# Editing a nanobody against restriction endonuclease fold toxin 9

The starting design was a nanobody of 124 residues, modelled in complex with bacterial restriction endonuclease fold toxin 9. All structures and binding effects described here were computed, and none should be taken as an experimental finding.

Target sequence: MEIRWLIFYVIEPFKSGSILNYQIHKYIIRSKTYTKSSLKLGRQMHKQYMAHLHNPTKGRYKEYNEIPGIRPDFVDFNTGTIYELKPYNPRAIAQGKRQLKKYKRIFEQERGGKWKTVLHVY

Starting nanobody sequence: QVQLVESGGGLVQAGDSLRLACAASGITDNIYIMGWFRQAPGKEREYIARIYWESGAAYYADSVKGRYTISRDNAKNTAYLQMNSLKPEDTANYYCAATEIITNYTGEEFYDYWGQGTQVTVSS

The predicted pose of the binder on its target:
Amino acid sequence: MEIRWLIFYVIEPFKSGSILNYQIHKYIIRSKTYTKSSLKLGRQMHKQYMAHLHNPTKGRYKEYNEIPGIRPDFVDFNTGTIYELKPYNPRAIAQGKRQLKKYKRIFEQERGGKWKTVLHVY
Amino acid sequence: QVQLVESGGGLVQAGDSLRLACAASGITDNIYIMGWFRQAPGKEREYIARIYWESGAAYYADSVKGRYTISRDNAKNTAYLQMNSLKPEDTANYYCAATEIITNYTGEEFYDYWGQGTQVTVSS
């Protein structure tokens, strides 16, 4: 998942408080080591993102394109959840938050119900 | 629009306990995570704890695990931070934050709304 986080936790013992220690160190390292926006890396990450979950028969859609003007990275109609993938940097995160807020409004208007939004970062 | 107001800060002695509150008002229907951050003088703001609003599931930074407890009261739209066994290094301005976006990452960039902070000072 996050290569920068693996380097940090491979060096130090993980199992003593490992989940919380990993999350704290990953958070600290990630906040100081951003992922640069890159067309090549972006295409690679988006190609694999949730691809194994795509199943329209089960209401799950990778790169959902049935609403003109938007293409969420993944939509799960069973849980009412919209997903977006961005590199871990402040500009991309802000963009992802704006996109998800827009998608939420559109899906609630078009489909009704309450929609959840998830932002993943790499 | 969501407004967050922290309260409960103050001056205490090492070893004491203190309970902070964060009251949310406005259009709060879409808040999914509330969290606490702190900033000591001259340092970057650090994540402390978060609570998933629907489930009540709580998570903590290692620096406070075992000493702090985050909880919520859905009827009052309020999150609480119970801080026990306080140390001088816990001295900081404490901020409440909330987000309408679900994420497992703890970075402050994911939070949409922020309080103005409440000061906690722990004397040795």

Residues are numbered sequentially along each chain, without an antibody numbering scheme. The nanobody sat on the target mainly through its third binding loop, CDR3. Binder I102 paired its backbone with target strand residues T117 and L119, as neighbouring strands do in a sheet, and binder E100 and T103 added hydrogen bonds on either side. Binder I101, Y105 and F110 covered a largely nonpolar surface that included target I93, L119 and V121, while binder D112 formed salt bridges with K97 and K101 on a target helix. From the first loop, CDR1, binder D29, N30 and Y32 met target K114, K104 and K116, respectively. Each round made one edit to the best design so far.

1. The edit was Y to E at position 111 in CDR3, where the tyrosine only grazed target K97. It was predicted to make the nanobody a much looser binder than the starting design. The variant could not be placed reliably on the target. An acid near a lysine might have seemed attractive, and so slight an original contact did not explain the loss.

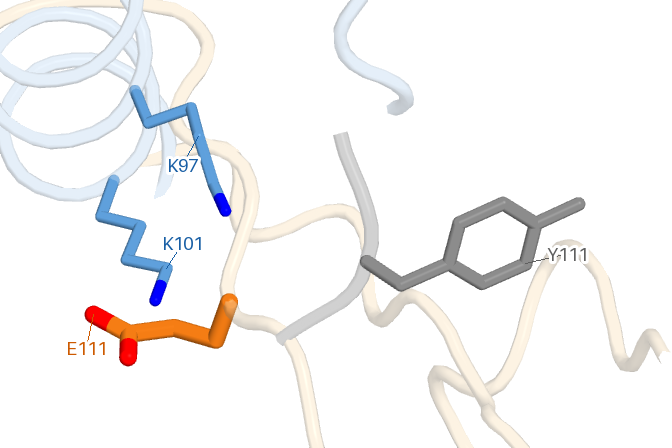
Y to E at position 111, with the old side chain in gray, the new one in orange, and target K97 and K101 in blue. Only one of the repeated predictions is pictured each time, with dashes for its possible hydrogen bonds; the description keeps to bonds found in a majority of the models.

2. The edit was F to Y at position 110, whose ring lay against target I93, L119 and V121. Relative to the best design so far, it seemed in the model to disfavor complex formation. No dependable structure emerged. Tyrosine adds only a hydroxyl, which may have been costly to bury among nonpolar side chains.

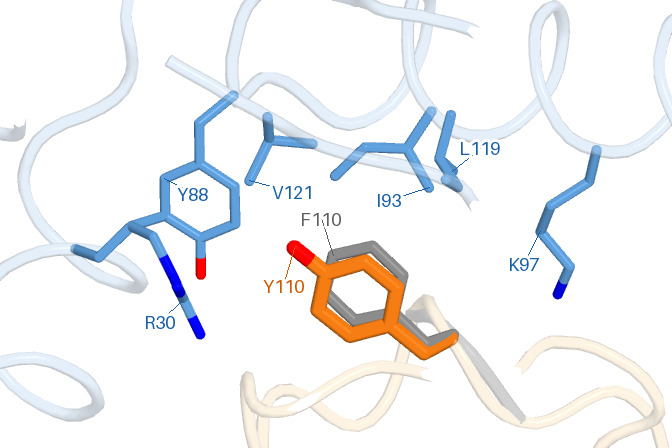
F to Y at position 110, with target residues including I93, L119 and V121.

3. The edit was E to I at position 109 in CDR3. The glutamate rested on target I93 and hydrogen bonded through its backbone to target K97. The isoleucine form was predicted to perform far worse than the best design so far. Its placement was uncertain, but a nonpolar side chain branched close to the backbone may have suited this part of the loop poorly.

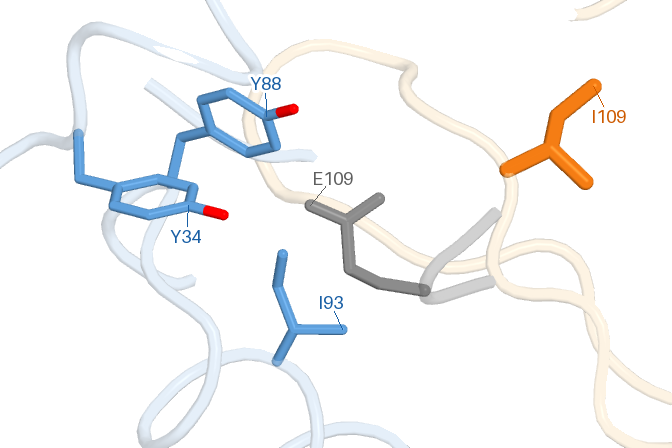
E to I at position 109, with target Y34, Y88 and I93.

4. The edit was Y to N at position 111, replacing the ring that brushed target K97 with a small, neutral amide. Computed binding showed a large loss relative to the best design so far. The new contacts could not be established. Since asparagine carries no charge, the loss in round 1 probably involved more than the added acid.

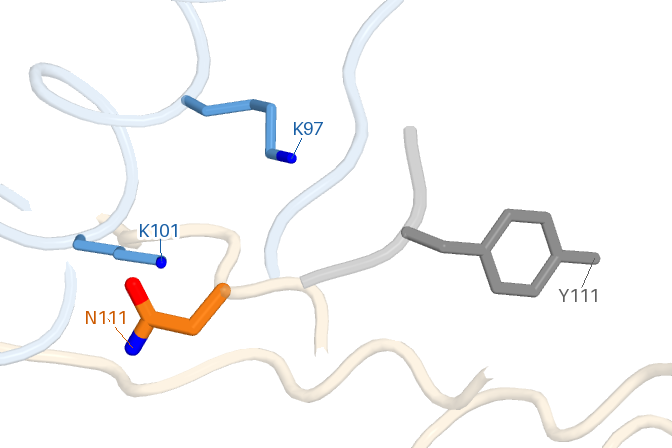
Y to N at position 111, near target K97 and K101.

5. The edit was E to N at position 109, where glutamate touched target I93 and made a backbone hydrogen bond to target K97. By prediction, the nanobody bound neither more tightly nor more loosely than the best design so far, and the edit was not kept. In a shifted pose, N109 retained the backbone bond but no longer rested on I93. Binder F110 gained a backbone bond to target K97 and lost its contact with target V121. A negative charge thus appeared dispensable at position 109.

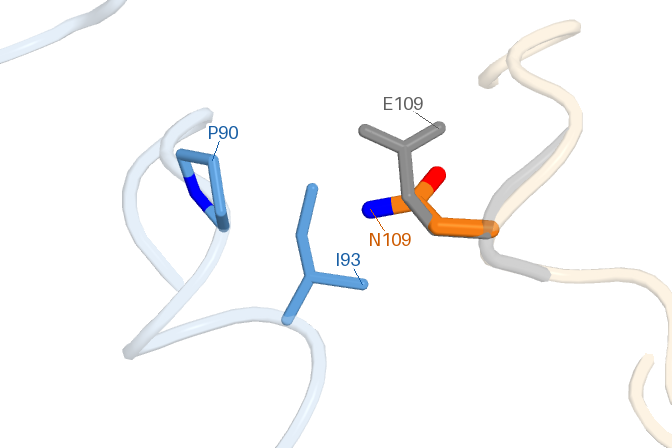
E to N at position 109, with target P90 and I93.

6. The edit was D to I at position 112, the CDR3 aspartate that paired with target K97 and K101. In the model it seemed to disfavor complex formation strongly relative to the best design so far. No reliable pose was obtained. Isoleucine cannot form salt bridges, so the likely cost was leaving both lysines without their acidic partner.

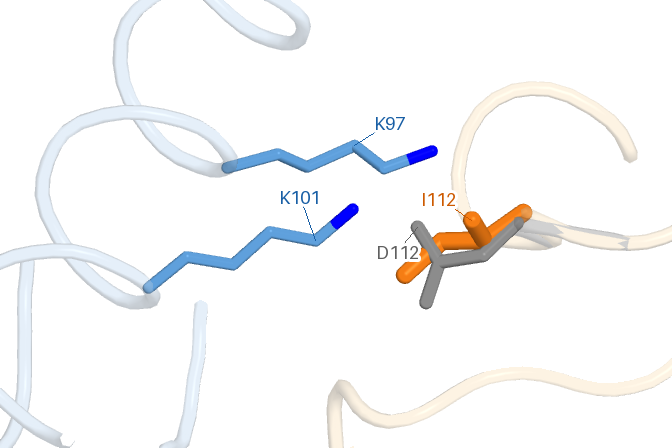
D to I at position 112, beside target K97 and K101.

7. The edit was F to H at position 110, putting a smaller, more polar ring in place of the one on target I93, L119 and V121. The histidine form was predicted to perform worse than the best design so far. Its contacts remained uncertain. Taken with the tyrosine result, this suggested that the patch preferred a wholly nonpolar ring.

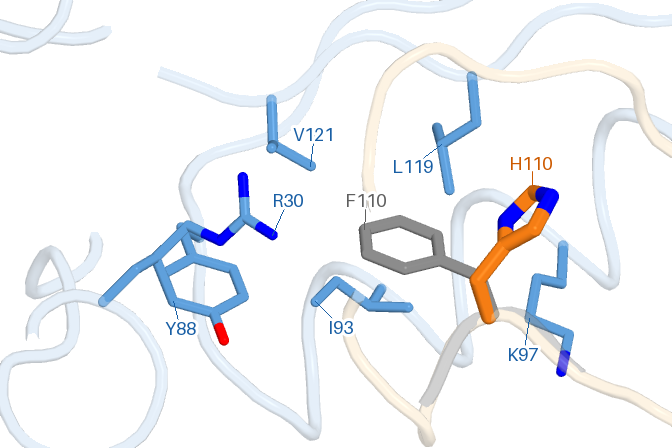
F to H at position 110, with target residues including Y88, I93, L119 and V121.

8. The edit was D to E at position 29 in CDR1, which made a backbone hydrogen bond to target K114. Computed binding was level with that of the best design so far, and aspartate was retained. Glutamate made the same bond. A contact through the main chain probably had little to gain or lose from one more carbon in the side chain.

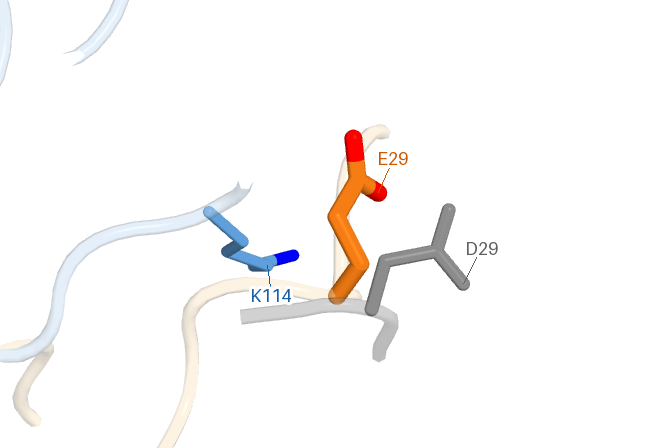
D to E at position 29, beside target K114.

9. The edit was E to K at position 100, reversing the charge of a CDR3 residue whose backbone bonded to target T117. The model indicated a much looser binder than the best design so far, with no trustworthy pose. The old backbone contact alone did not explain this. One plausible cause was repulsion from the lysines on this face of the target, such as K101.

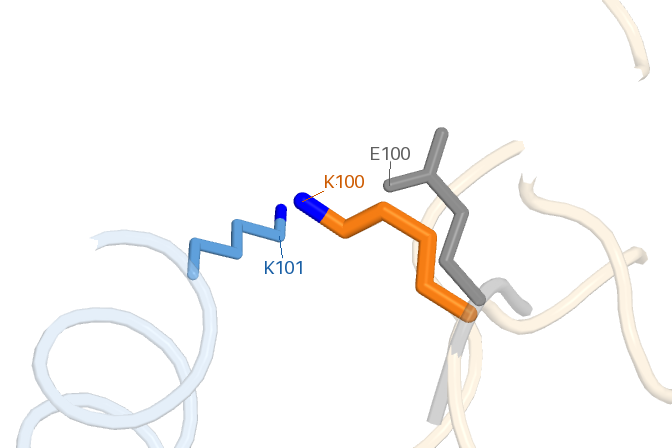
E to K at position 100, with target K101.

10. The edit was Y to L at position 105 in CDR3, where tyrosine leaned on target R30 and V121. Relative to the best design so far, it was predicted to disfavor complex formation. The variant's position on the target was unresolved. Leucine is hydrophobic, but it may have lacked the reach and flat face needed to cover both residues.

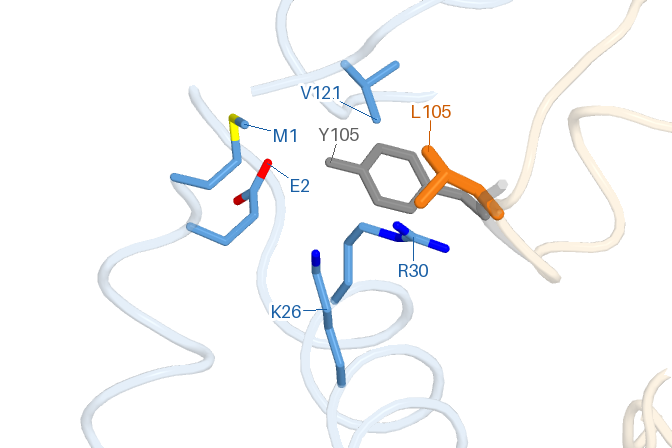
Y to L at position 105, with target residues including K26, R30 and V121.

11. The edit was E to K at position 109, the residue that lay on target I93 with its backbone bonded to target K97. In the calculation, the lysine form performed far worse than the best design so far. It could not be placed with confidence. Because neutral asparagine had been tolerated, adding a positive charge near a basic surface was a likelier cause than removing the negative one.

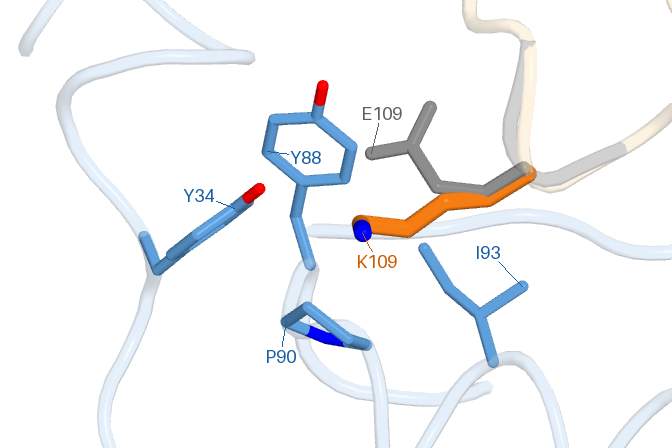
E to K at position 109, with target Y34, Y88, P90 and I93.

12. The edit was Y to R at position 111, where the ring made only glancing contact with target K97. Predicted binding showed a large loss against the best design so far, and the new contacts were unclear. Acidic, neutral and basic replacements had now all fared badly. The tyrosine may have supported the shape of CDR3, a role that its contact with the target would not reveal.

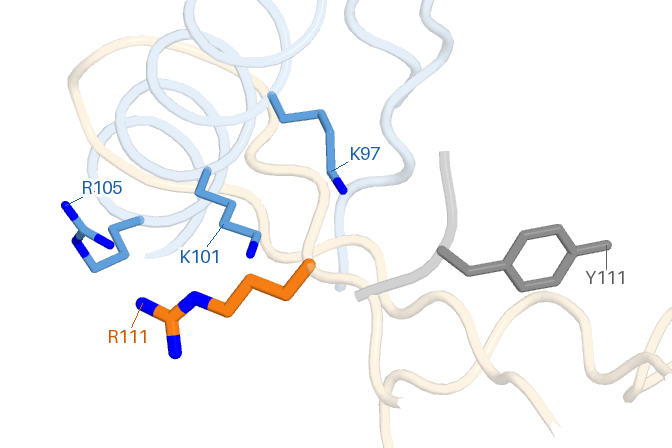
Y to R at position 111, with target K97, K101 and R105.

13. The edit was E to P at position 109, replacing the glutamate that met target I93 and, through its backbone, target K97. It was expected from the model to make a looser binder than the best design so far. No firm set of contacts emerged. Proline restricts the backbone and lacks an amide hydrogen, and either property could have disturbed the loop near K97.

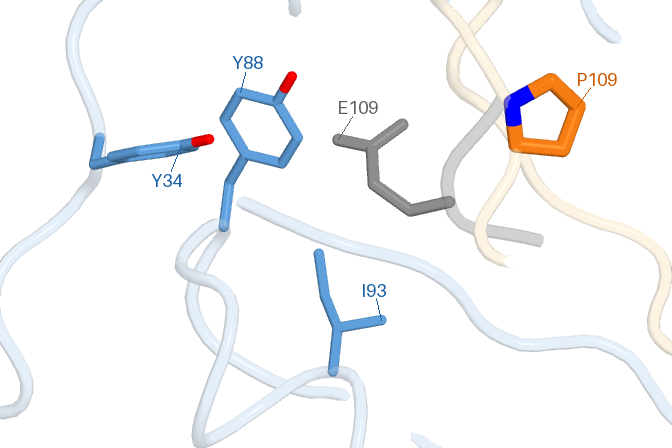
E to P at position 109, with target Y34, Y88 and I93.

14. The edit was Y to E at position 32 in CDR1, where tyrosine lay against target K116. Relative to the best design so far, still the starting sequence, it seemed in the model to favor complex formation. The pose shifted, and E32 formed a salt bridge with K116. Pairing the lysine's charge was probably worth more than resting a ring against it. The edit was carried forward.

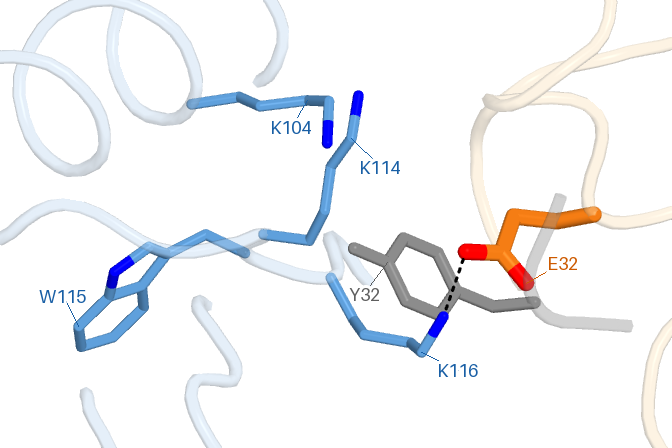
Y to E at position 32, with target K104, K114, W115 and K116.

15. The edit was I to R at position 102. In the design carrying E32, this isoleucine touched target I19, K116 and V118 and paired its backbone with target T117 and L119. The arginine form was predicted to perform worse than the best design so far. In a shifted pose it kept the backbone pairing and the contacts with K116 and V118, but left I19 and brought a positive charge close to K116. A salt bridge from binder E54 to that lysine also disappeared. Repulsion and poorer nonpolar packing probably both contributed.

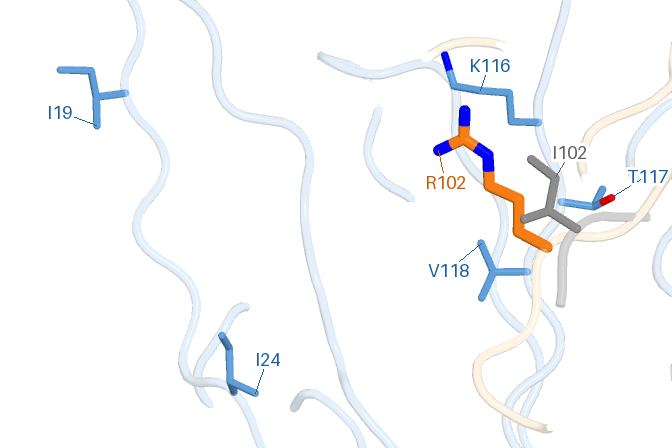
I to R at position 102, with target I19, I24, K116, T117 and V118.

16. The edit was T to S at position 103 in CDR3, which hydrogen bonded to the backbone of target L119. The computed result for binding was parity with the best design so far, and threonine stayed. Serine kept the bond and also lay against L119, while binder Y105 lost contact with target V121. The hydroxyl common to both residues was probably the useful feature.

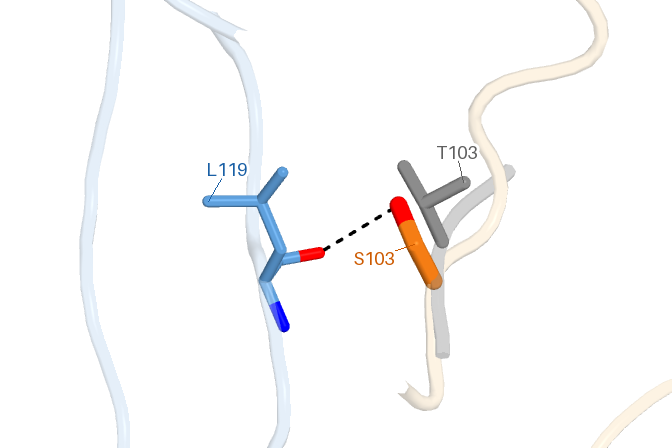
T to S at position 103, beside target L119.

17. The edit was F to W at position 110. Phenylalanine at this stage contacted target I93, K97 and L119 and made a backbone hydrogen bond to K97. Tryptophan was predicted to make the nanobody a looser binder than the best design so far. The pose shifted, and W110 covered target I93, L119 and V121 but no longer engaged K97. Hydrogen bonds appeared from binder N30 to target K104 and from binder E109 to target Y88, yet they apparently did not repay the cost of fitting the larger ring.

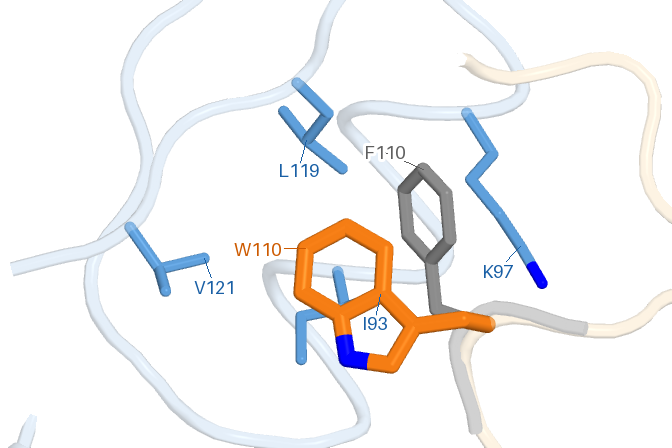
F to W at position 110, with target I93, K97, L119 and V121.

18. The edit was N to E at position 104 in CDR3, where asparagine rested against target Y27. Predicted binding showed a gain over the best design so far, and the edit was kept. In a shifted pose, E104 hydrogen bonded to target Q23 and binder Y111 gained a backbone bond to target K97, while binder E54 lost its salt bridge with target K116. The gain may have come from the new polar contact, the reseating of the loop, or both.

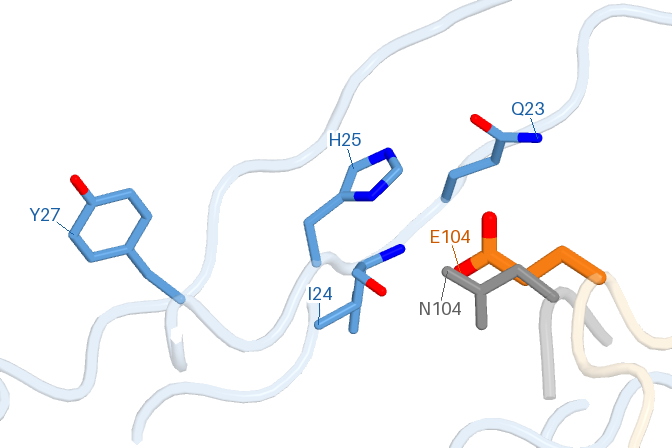
N to E at position 104, with target Q23, I24, H25 and Y27.

The best design overall carried two edits, Y to E at position 32 and N to E at position 104. It was predicted to bind far better than the starting design, and its interface was modelled with confidence.

Final nanobody sequence: QVQLVESGGGLVQAGDSLRLACAASGITDNIEIMGWFRQAPGKEREYIARIYWESGAAYYADSVKGRYTISRDNAKNTAYLQMNSLKPEDTANYYCAATEIITEYTGEEFYDYWGQGTQVTVSS

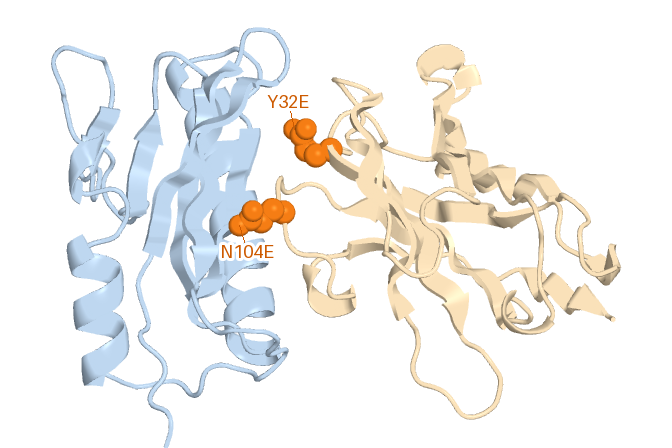
The whole final complex, with the target in pale blue, the binder in pale orange, and the edited side chains E32 and E104 as orange spheres.

The predictions favored a binder whose CDR3 paired with the target strand at T117 and L119 and covered the nonpolar surface beside it. In the final model, binder E100 and I102 supplied the backbone bonds, binder I101 lay on target K97, L100 and L119, and binder F110 lay on target Y88, I93, L119 and V121. Isoleucine was preferred to arginine at position 102, tyrosine to leucine at 105, and phenylalanine to larger or more polar rings at 110.

Around this core, the predictions favored acidic side chains on the binder: D112 opposite target K97, E104 opposite target Q23, and glutamate at positions 100 and 32. The salt bridge first made by E32 was not among the final model's contacts, so its lasting role was less certain. Binder position 109 accepted glutamate or asparagine, 29 either acid, and 103 threonine or serine. The changes predicted to weaken binding, and so best avoided, also included lysine at 100 or 109, isoleucine or proline at 109, isoleucine at 112, and every replacement tried for Y111, however little its ring seemed to touch the target.